Nanobody CDR changes against an Imm5 domain-containing protein

The target is an Immunity protein Imm5 domain-containing protein from Actinomycetes.

Target sequence: MDNKNATADAIKIGRIEVASDARGILTLKRRTQIWETMLNSWGRSKFYYQLMYLQINSVHHVHTIWDRTFPEDPGVLKMLELAQLVMEEKVDSEWAINSAFKFTQKLDTTIPQNMTYSPALFVADAAAGTVVLAAHRDMTDIVTDPIDDDDELAPEGFYPSYQCASAAAGGMNWMPVDQVNVEARRAFWMWYLDEAIPASLRN
Starting nanobody: QVQLVESGGGLVQPRGSLRLSCAASGFTFNIFMVSWYRQAPGKEREMVSTIFIISGNTNYSDSVKGRFTISRDNAKNTVYLHMNSLKPEDTAVYYCNAQTLRGNPWGQGTQVTVSS

Modelled complex:
Amino acid sequence: MDNKNATADAIKIGRIEVASDARGILTLKRRTQIWETMLNSWGRSKFYYQLMYLQINSVHHVHTIWDRTFPEDPGVLKMLELAQLVMEEKVDSEWAINSAFKFTQKLDTTIPQNMTYSPALFVADAAAGTVVLAAHRDMTDIVTDPIDDDDELAPEGFYPSYQCASAAAGGMNWMPVDQVNVEARRAFWMWYLDEAIPASLRN
Amino acid sequence: QVQLVESGGGLVQPRGSLRLSCAASGFTFNIFMVSWYRQAPGKEREMVSTIFIISGNTNYSDSVKGRFTISRDNAKNTVYLHMNSLKPEDTAVYYCNAQTLRGNPWGQGTQVTVSS
């Protein structure tokens, strides 16, 4: 049996669910099931890089939301570069996490938390989150505890890709559908399934 | 919904030992540091020990160094504080605290009483 067909089949299920969901959501439960197939098919070492590139590329996909709001601040790109260095084991992970922490603390103290800035802040948080995730080198435990909805997590538990989808939508999953761009969210998750996951498997 | 639950507190004799547990529930990949704090009656909350979850690096206050050991079990999402050579002055409510990029949730606390 070809184990790599399991990931393709799980992606197809995810596409059906996203296409039919009234809120345009790809649930965390479905994402972790896809990740489980990747872990099982490619093994621990490759899965780490696959998942990391999946998160980093999600941030790259929505990077312009940050750029439009803060055109002279390279903070998002710097966080992604730092995550890459952690992945390559070229920097101390504790130092890198402290750098990401300082970046998010600066955001909390210097940038207003309101609807105007929220999409850009979701991107920034996602970027910083990739640094912490990169340092978490054994990711097998993240596929063992399915949760149905990202909104059931506290903010400290959000994955970078969920924050990126929320940036694209202009709001988190719990926001009423008439206050967010549901089709932008749906489009983000379709890209995630059709482009991001397959690209991560080729690395 | 990351929640921290302490357990393992209780009454213990001087020079005895006790192991506290701090169990994280919910998905917790963003927790990068866990600390134990304690607060004795009438005193300010003070740091006891810290572990950086990913590297395993630890730090201890001078008052517990050599007597207490902080450790982790990543499979159980649990951090332990093994307390040896306990003294009456170790009597306090012990709290665990996690550090993430977006916040630092606290546990409810567990009472440790070292009889005199």
């Amino acid at each position: 049996m070809d184990n790599k067909n399991a990931t393709a089949d799980a992606i197809k299920i995810g596409r059906i669910e996203v296409a039919s969901d009234a809120r345009g959501i790809l649930t965390l439960k479905r994402r972790t099931q896809i990740w489980e197939t990747m872990l099982n098919s490619w093994g621990r070492s490759k899965f780490y890089y696959q998942l990391m590139y999946l998160q980093i590329n999600s941030v790259h996909h929505v990077h312009t939301i940050w750029d439009r709001t803060f055109p002279e601040d390279p903070g998002v790109l710097k966080m992604l570069e730092l995550a890459q260095l952690v992945m390559e084991e070229k920097v101390d992970s504790e130092w890198a996490i402290n750098s990401a922490f300082k970046f998010t603390q600066k955001l909390d103290t210097t940038i207003p938390q309101n609807m105007t800035y929220s999409p850009a802040l979701f991107v920034a948080d996602a970027a910083a989150g990739t640094v912490v995730l990169a340092a978490h080198r054994d990711m097998t435990d993240i596929v063992t505890d399915p949760i149905d909805d990202d909104d059931e997590l506290a903010p400290e538990g959000f994955y970078p890709s969920y924050q990126c989808a929320s940036a694209a939508a202009g709001g988190m999953n719990w926001m009423p559908v008439d206050q967010v761009n549901v089709e932008a969210r749906r489009a983000f998750w379709m890209w995630y399934l059709d482009e991001a996951i397959p690209a991560s498997l080729r690395n | 919904q990351v929640q921290l639950v302490e357990s393992g507190g209780g009454l213990v004799q001087p020079r005895g030992s006790l192991r506290l547990s701090c169990a994280a529930s919910g998905f917790t990949f963003n927790i990068f540091m866990v600390s134990w704090y304690r607060q004795a009656p009438g005193k300010e909350r003070e740091m006891v020990s810290t572990i950086f979850i990913i590297s395993g690096n630890t730090n201890y206050s001078d008052s517990v160094k050599g007597r207490f050991t902080i450790s982790r079990d990543n499979a159980k999402n649990t951090v332990y504080l093994h307390m040896n050579s306990l003294k009456p002055e170790d009597t306090a409510v012990y709290y665990c605290n996690a550090q993430t990029l977006r916040g630092n949730p606290w546990g409810q606390g567990t009472q440790v009483t070292v009889s005199s």

All structures and outcomes here are computed, not measured, so real binding could turn out differently.

1. N57I, in CDR2 (residues are counted straight along each chain). Swapping it in is predicted to leave the nanobody a weaker binder than the template, meaning the best design so far, here the starting one. Asn57 is polar and isoleucine is purely greasy, which may not suit this spot. Neither version gives a pose reliable enough to read contacts from, so that is only a guess. The template stays as it was.

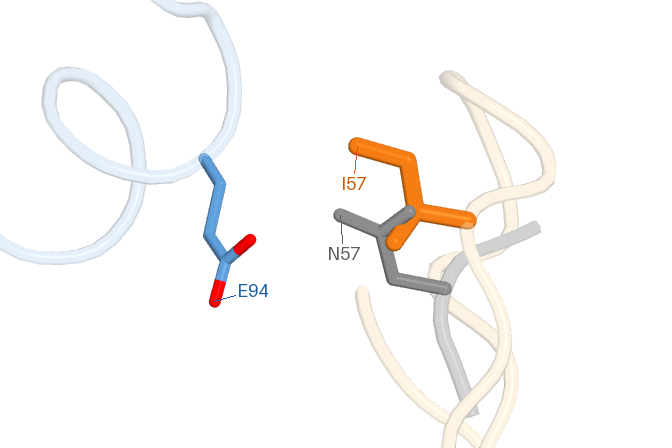
Close-up of N57I, with the old side chain in gray, the new one in orange and the target's Glu94 in blue. These views use one predicted model apiece and draw its polar contacts as dashes; the description keeps to bonds found in a majority of the models.

2. F29Y, in CDR1. Due to this change, the interaction is predicted to be reinforced. The starting design has no trustworthy pose, so there is no "before" to compare, but in the mutant Tyr29 stacks against the target's Tyr159. Tyrosine keeps the aromatic ring of phenylalanine and adds a polar hydroxyl, a mix that probably suits this patch. F29Y becomes the new template.

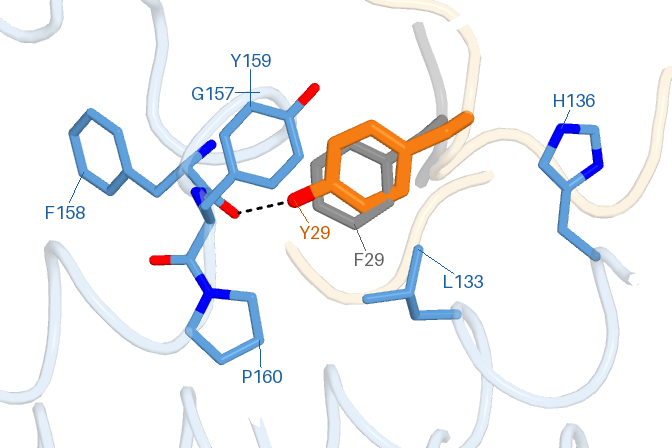
Close-up of F29Y near the target's His136, Phe158 and Tyr159.

3. F52L+P105E, one change in CDR2 and one in CDR3. The modelled effect on binding, judged against the template, is a reduction. In the template, Phe52 lies against the target's Glu94, while Pro105 has no lasting contact. The mutant's pose is too uncertain to show what replaces them. Leucine is smaller than phenylalanine and has no ring, which may cost some contact, but P105E also adds a negative charge and the two were not separated. The template is kept.

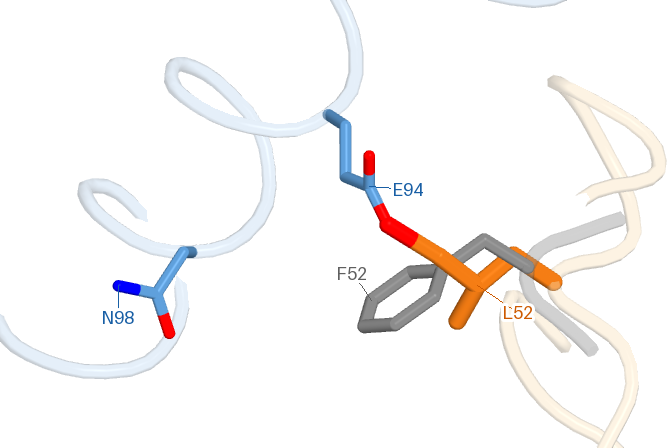
Close-up of F52L with the target's Glu94 and Asn98.

4. F27E+Y29H+I54E, two changes in CDR1 and one in CDR2. With the template as the baseline, this triple is predicted to lower affinity for the target by a wide margin. Before the changes, Phe27 rests on the target's Gly157, Tyr29 on Tyr159 and Ile54 on Ala135. Afterwards no dependable pose remains. Two of the three swaps put a negative charge where a greasy side chain had been making contact, a likely problem, though the share of each change is unknown. The template is unchanged.

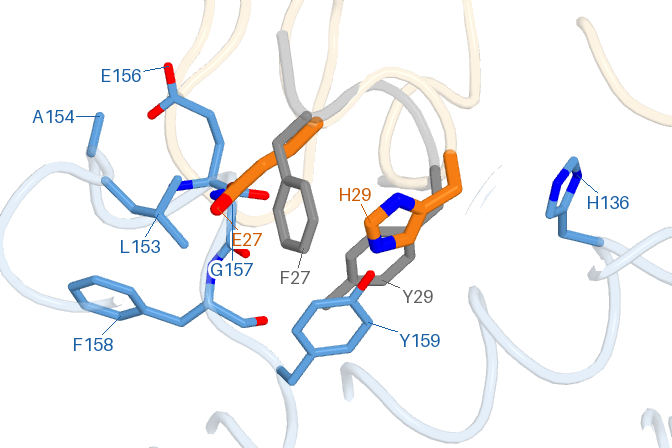
Close-up of F27E and Y29H, laid onto the earlier design's pose, near the target's Glu156, Gly157 and Tyr159.

5. F27R+N30K, both in CDR1. Against the target, this mutant is predicted to perform far worse than the template. Phe27 sits on the target's Gly157, and the side chain of Asn30 hydrogen-bonds to the backbone of the target's Glu156 while also touching that residue. Neither contact can be confirmed in the mutant. The target has acidic residues nearby, yet adding two positive charges does not rescue binding in the model. Perhaps charge is a poor substitute for the greasy contact at 27, but the pair can't be split. The template carries on.

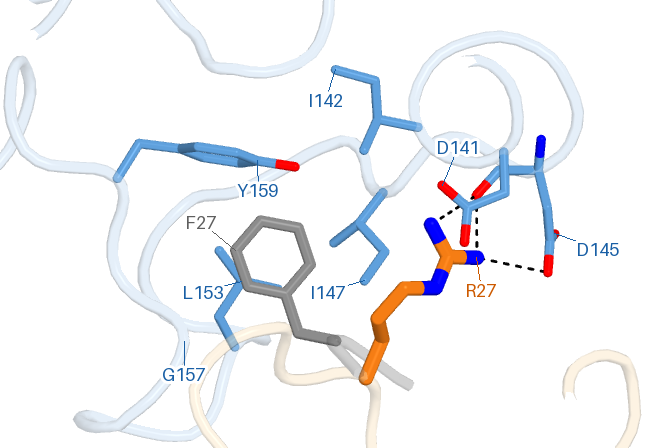
Close-up of F27R near the target's Asp141, Asp145, Leu153 and Gly157.

6. R102Y, in CDR3. The mutant is likely to bind the target much less avidly than the template, according to the model. Arg102 forms salt bridges with the target's Asp108 and Asp125 and also lies against Asp125. Tyrosine has no positive charge to offer those two acids, which is the probable reason for the drop, and the model no longer finds a convincing pose. The template stays.

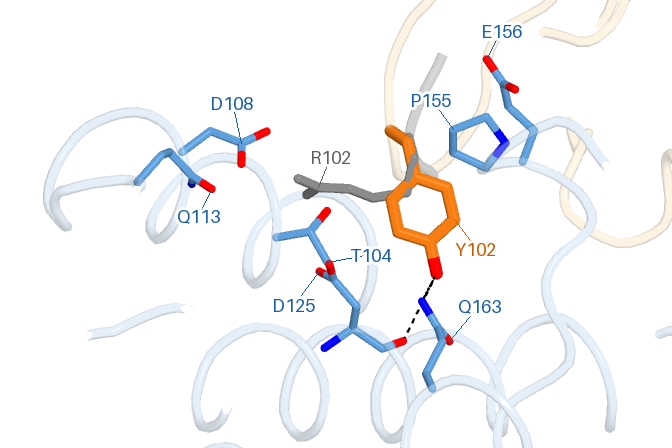
Close-up of R102Y with the target's Asp108, Asp125 and Glu156.

7. S55H+T100I, in CDR2 and CDR3. Swapping in this pair is predicted to leave the nanobody a far weaker binder. In the template, Ser55 hydrogen-bonds to the target's Glu94 and Thr100 touches the target's Glu156. The mutant has no reliable pose. Histidine is much bulkier than serine, and isoleucine loses threonine's hydroxyl. Either could hurt, and the contacts don't say which does. The template is retained.

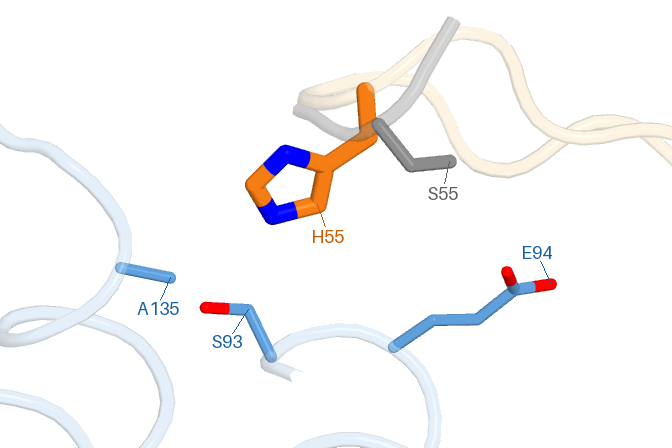
Close-up of S55H with the target's Ser93, Glu94 and Ala135.

8. F27V+I54Y, in CDR1 and CDR2. Due to these changes, the interaction is predicted to be reinforced. At 27, the contact with the target's Gly157 survives the switch to valine and Leu153 joins it. At 54, isoleucine touched only the target's Ala135, whereas tyrosine reaches Ile97, Ala135 and His136 and hydrogen-bonds to His136. Val2 loses its contact with Glu156. Tyrosine's larger, partly polar side chain plausibly helps, but the two changes came together. This mutant is the new template.

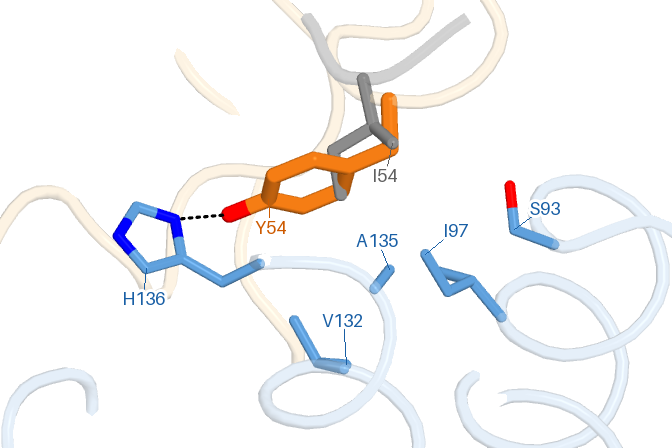
Close-up of I54Y with the target's Ile97, Ala135 and His136.

9. Y29K+N57V, in CDR1 and CDR2. The predicted effect on binding, judged against the template, is a large reduction. Tyr29 now contacts the target's Leu133, His136 and Tyr159, and its side chain hydrogen-bonds to the backbone of Phe158. Asn57 hydrogen-bonds to the target's Glu94. None of this can be traced in the mutant. Lysine has no aromatic ring and valine can't hydrogen-bond through its side chain, so both may contribute. The template holds.

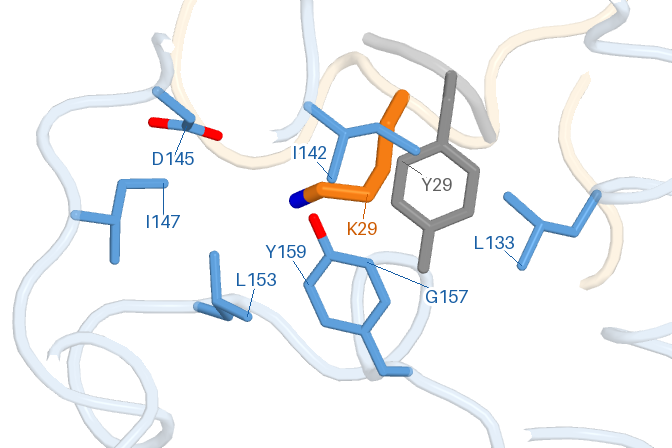
Close-up of Y29K near the target's Leu133, Gly157 and Tyr159.

10. L101S, in CDR3. With the template as the baseline, this change is predicted to lower affinity for the target sharply. Leu101 nestles among the target's Ala100, Phe101, Ala128 and Val132, a largely greasy pocket. Serine is small and polar, so it probably can't fill that space, and the pose is no longer dependable. This was a single change, so the loss belongs to position 101. The template remains.

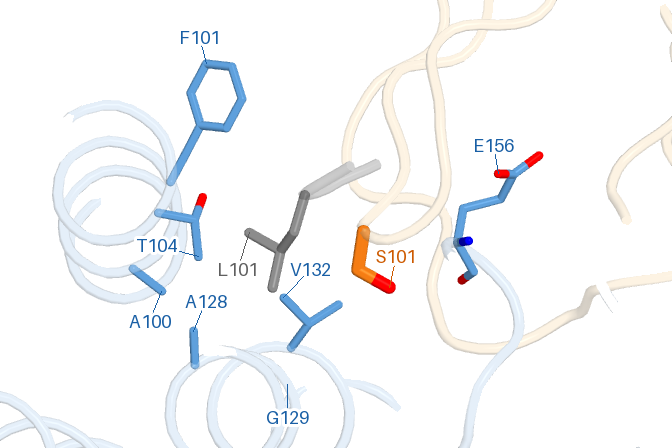
Close-up of L101S, laid onto the earlier design's pose, with the target's Ala100, Phe101, Ala128 and Val132.

11. R102K, in CDR3. Against the target, the lysine form is predicted to perform better than the template. Lys102 keeps the salt bridges to the target's Asp108 and Asp125, and it also lies against Asp125, Pro155 and Glu156. The retained positive charge fits the acidic surroundings, and the extra contacts may account for the gain over arginine. R102K goes into the template.

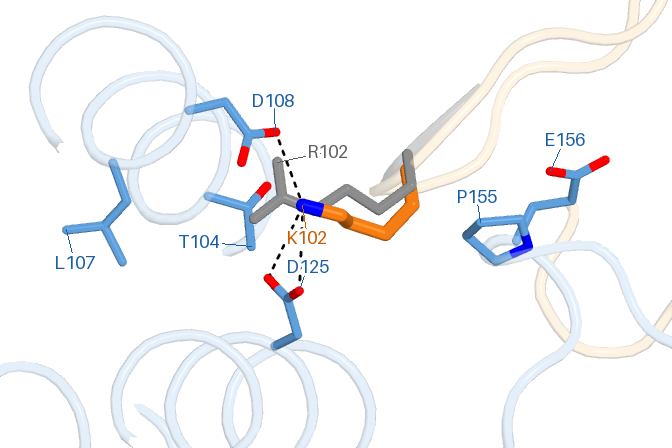
Close-up of R102K with the target's Asp108, Asp125, Pro155 and Glu156.

12. T28R+G103P, in CDR1 and CDR3. This mutant is likely to bind the target far less avidly than the template, by the model's estimate. There was little contact to lose: Thr28 has none that lasts, and Gly103 only grazes the target's Glu156. The contacts therefore don't explain so large a drop. One possibility is that proline, much more rigid than glycine, disturbs the CDR3 loop. The template is not replaced.

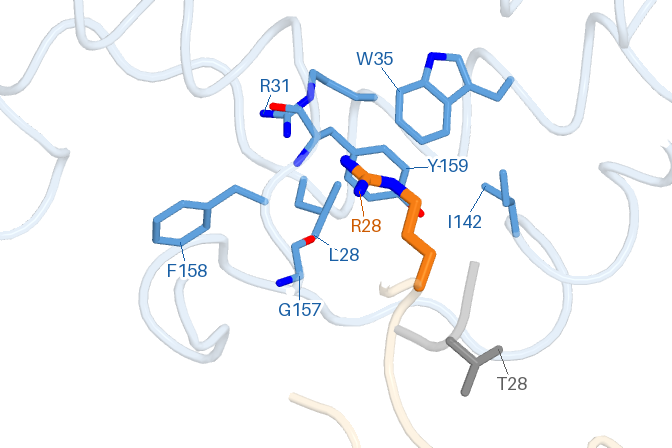
Close-up of T28R, laid onto the earlier design's pose, near the target's Gly157, Phe158 and Tyr159.

13. G26I+G103R, in CDR1 and CDR3. Swapping in this pair is predicted to leave the nanobody a stronger binder. Ile26 lightly touches the target's Leu153 and Gly157, where glycine had no lasting contact. Arg103 settles against Pro155 and Glu156, and its positive charge probably suits that glutamate. Elsewhere, Val2 touches Glu156, the side chain of Thr28 hydrogen-bonds to the backbone of Glu156, and Val27 shifts from Gly157 to Asp141. The credit can't be divided. This is the new template.

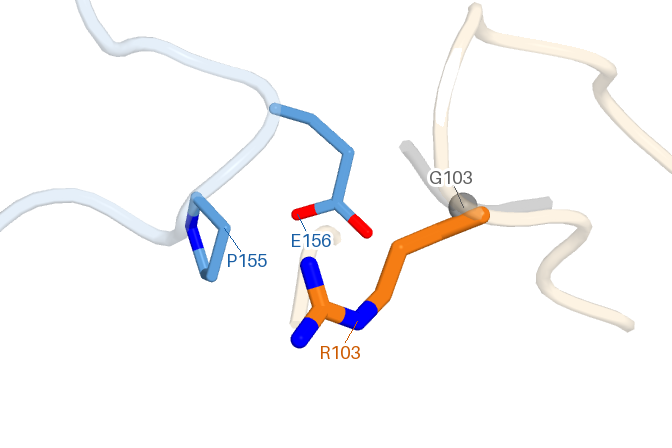
Close-up of G103R with the target's Pro155 and Glu156.

14. Y29K+F52I, in CDR1 and CDR2. Due to these changes, the interaction is predicted to be badly undermined. Tyr29 contacts the target's Gly129, Val132, Leu133, His136 and Tyr159 and hydrogen-bonds to the backbone of Phe158, while Phe52 lies against Glu94. The mutant shows no pose worth trusting. Both changes remove an aromatic ring, a likely cost, though neither was tested alone. The template stands.

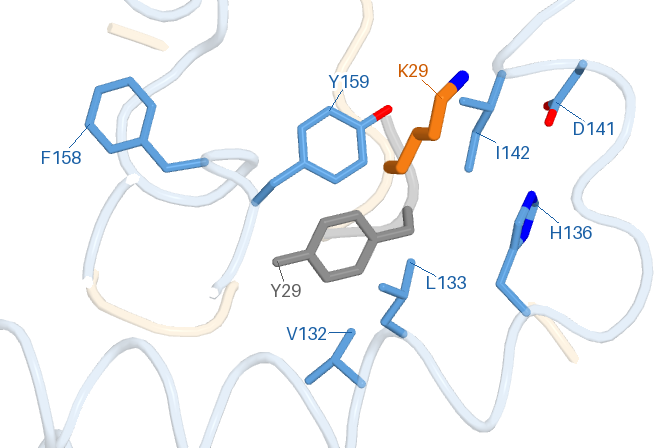
Close-up of Y29K with the target's Val132, Leu133, His136 and Tyr159.

15. S55G, in CDR2. The predicted effect on binding, judged against the template, is neutral. Glycine has no side chain to replace Ser55's hydrogen bond to the target's Glu94, and that bond disappears. In the same model, the backbone of Tyr54 gains a hydrogen bond to the target's Ser93, which may offset the loss. The template keeps Ser55.

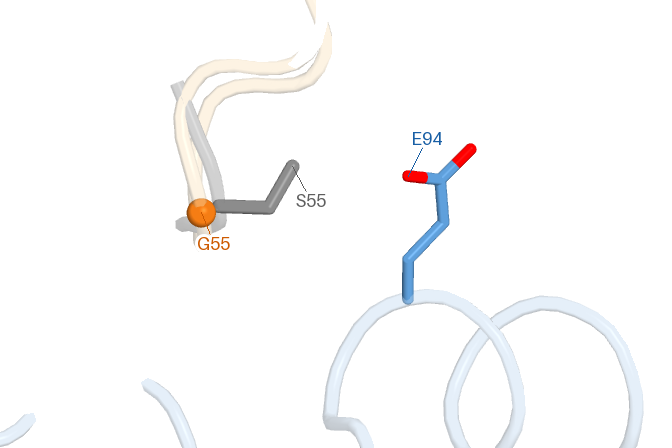
Close-up of S55G with the target's Glu94.

16. N30M+S55G+N57S, one change in CDR1 and two in CDR2. With the template as the baseline, this triple is predicted to raise affinity for the target. Met30 gives up Asn30's hydrogen bond to the backbone of Glu156 but touches Val132, Glu156 and Gly157, so its longer, greasier side chain may be a better fit. Gly55 again drops the bond to Glu94, while Ser57 keeps the one Asn57 made. Gln1 also gains a backbone-to-backbone hydrogen bond with Glu152, and Ile26 reaches Ile147. S55G was neutral alone, so the gain probably lies in the other changes or in the combination. The triple is carried forward.

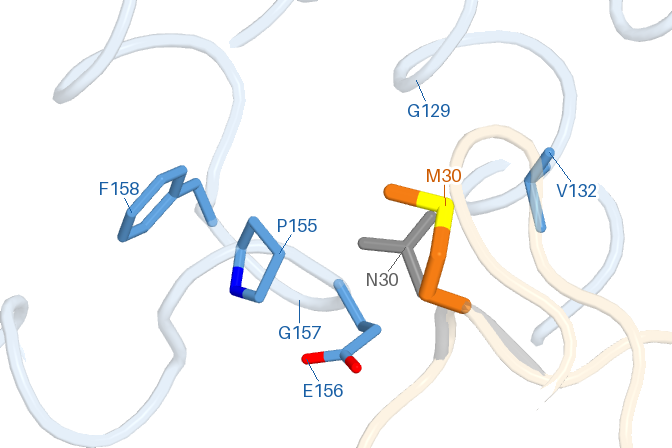
Close-up of N30M with the target's Val132, Glu156 and Gly157.

That last mutant is the overall best, predicted to bind far better than the starting design, and its modelled pose is a confident one.

Final nanobody: QVQLVESGGGLVQPRGSLRLSCAASIVTYMIFMVSWYRQAPGKEREMVSTIFIYGGSTNYSDSVKGRFTISRDNAKNTVYLHMNSLKPEDTAVYYCNAQTLKRNPWGQGTQVTVSS

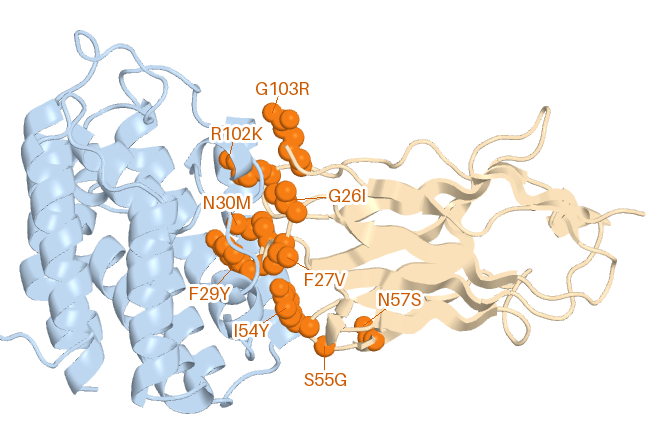
The whole final complex, with the target in pale blue, the nanobody in pale orange and the side chains that differ from the start as orange spheres.

What does this target want from a binder? The predictions favor a positive charge at 102, facing the target's Asp108 and Asp125, with lysine ahead of arginine and tyrosine a poor choice. They favor a greasy leucine at 101, not serine. Position 29 wants tyrosine: it beats phenylalanine, and every mutant replacing it with lysine or histidine does far worse, though always alongside other changes. Tyrosine at 54 and a small greasy residue at 27 look good as a pair, while mutants with a charge at 27 fail. Keep phenylalanine at 52 and a hydrogen-bonding side chain, asparagine or serine, at 57. Methionine at 30 and arginine at 103 appear in improved designs, but neither was isolated. Position 55 tolerates serine or glycine. Avoid proline at 103 and greasy residues at 57, bearing in mind that the proline was only tried together with T28R.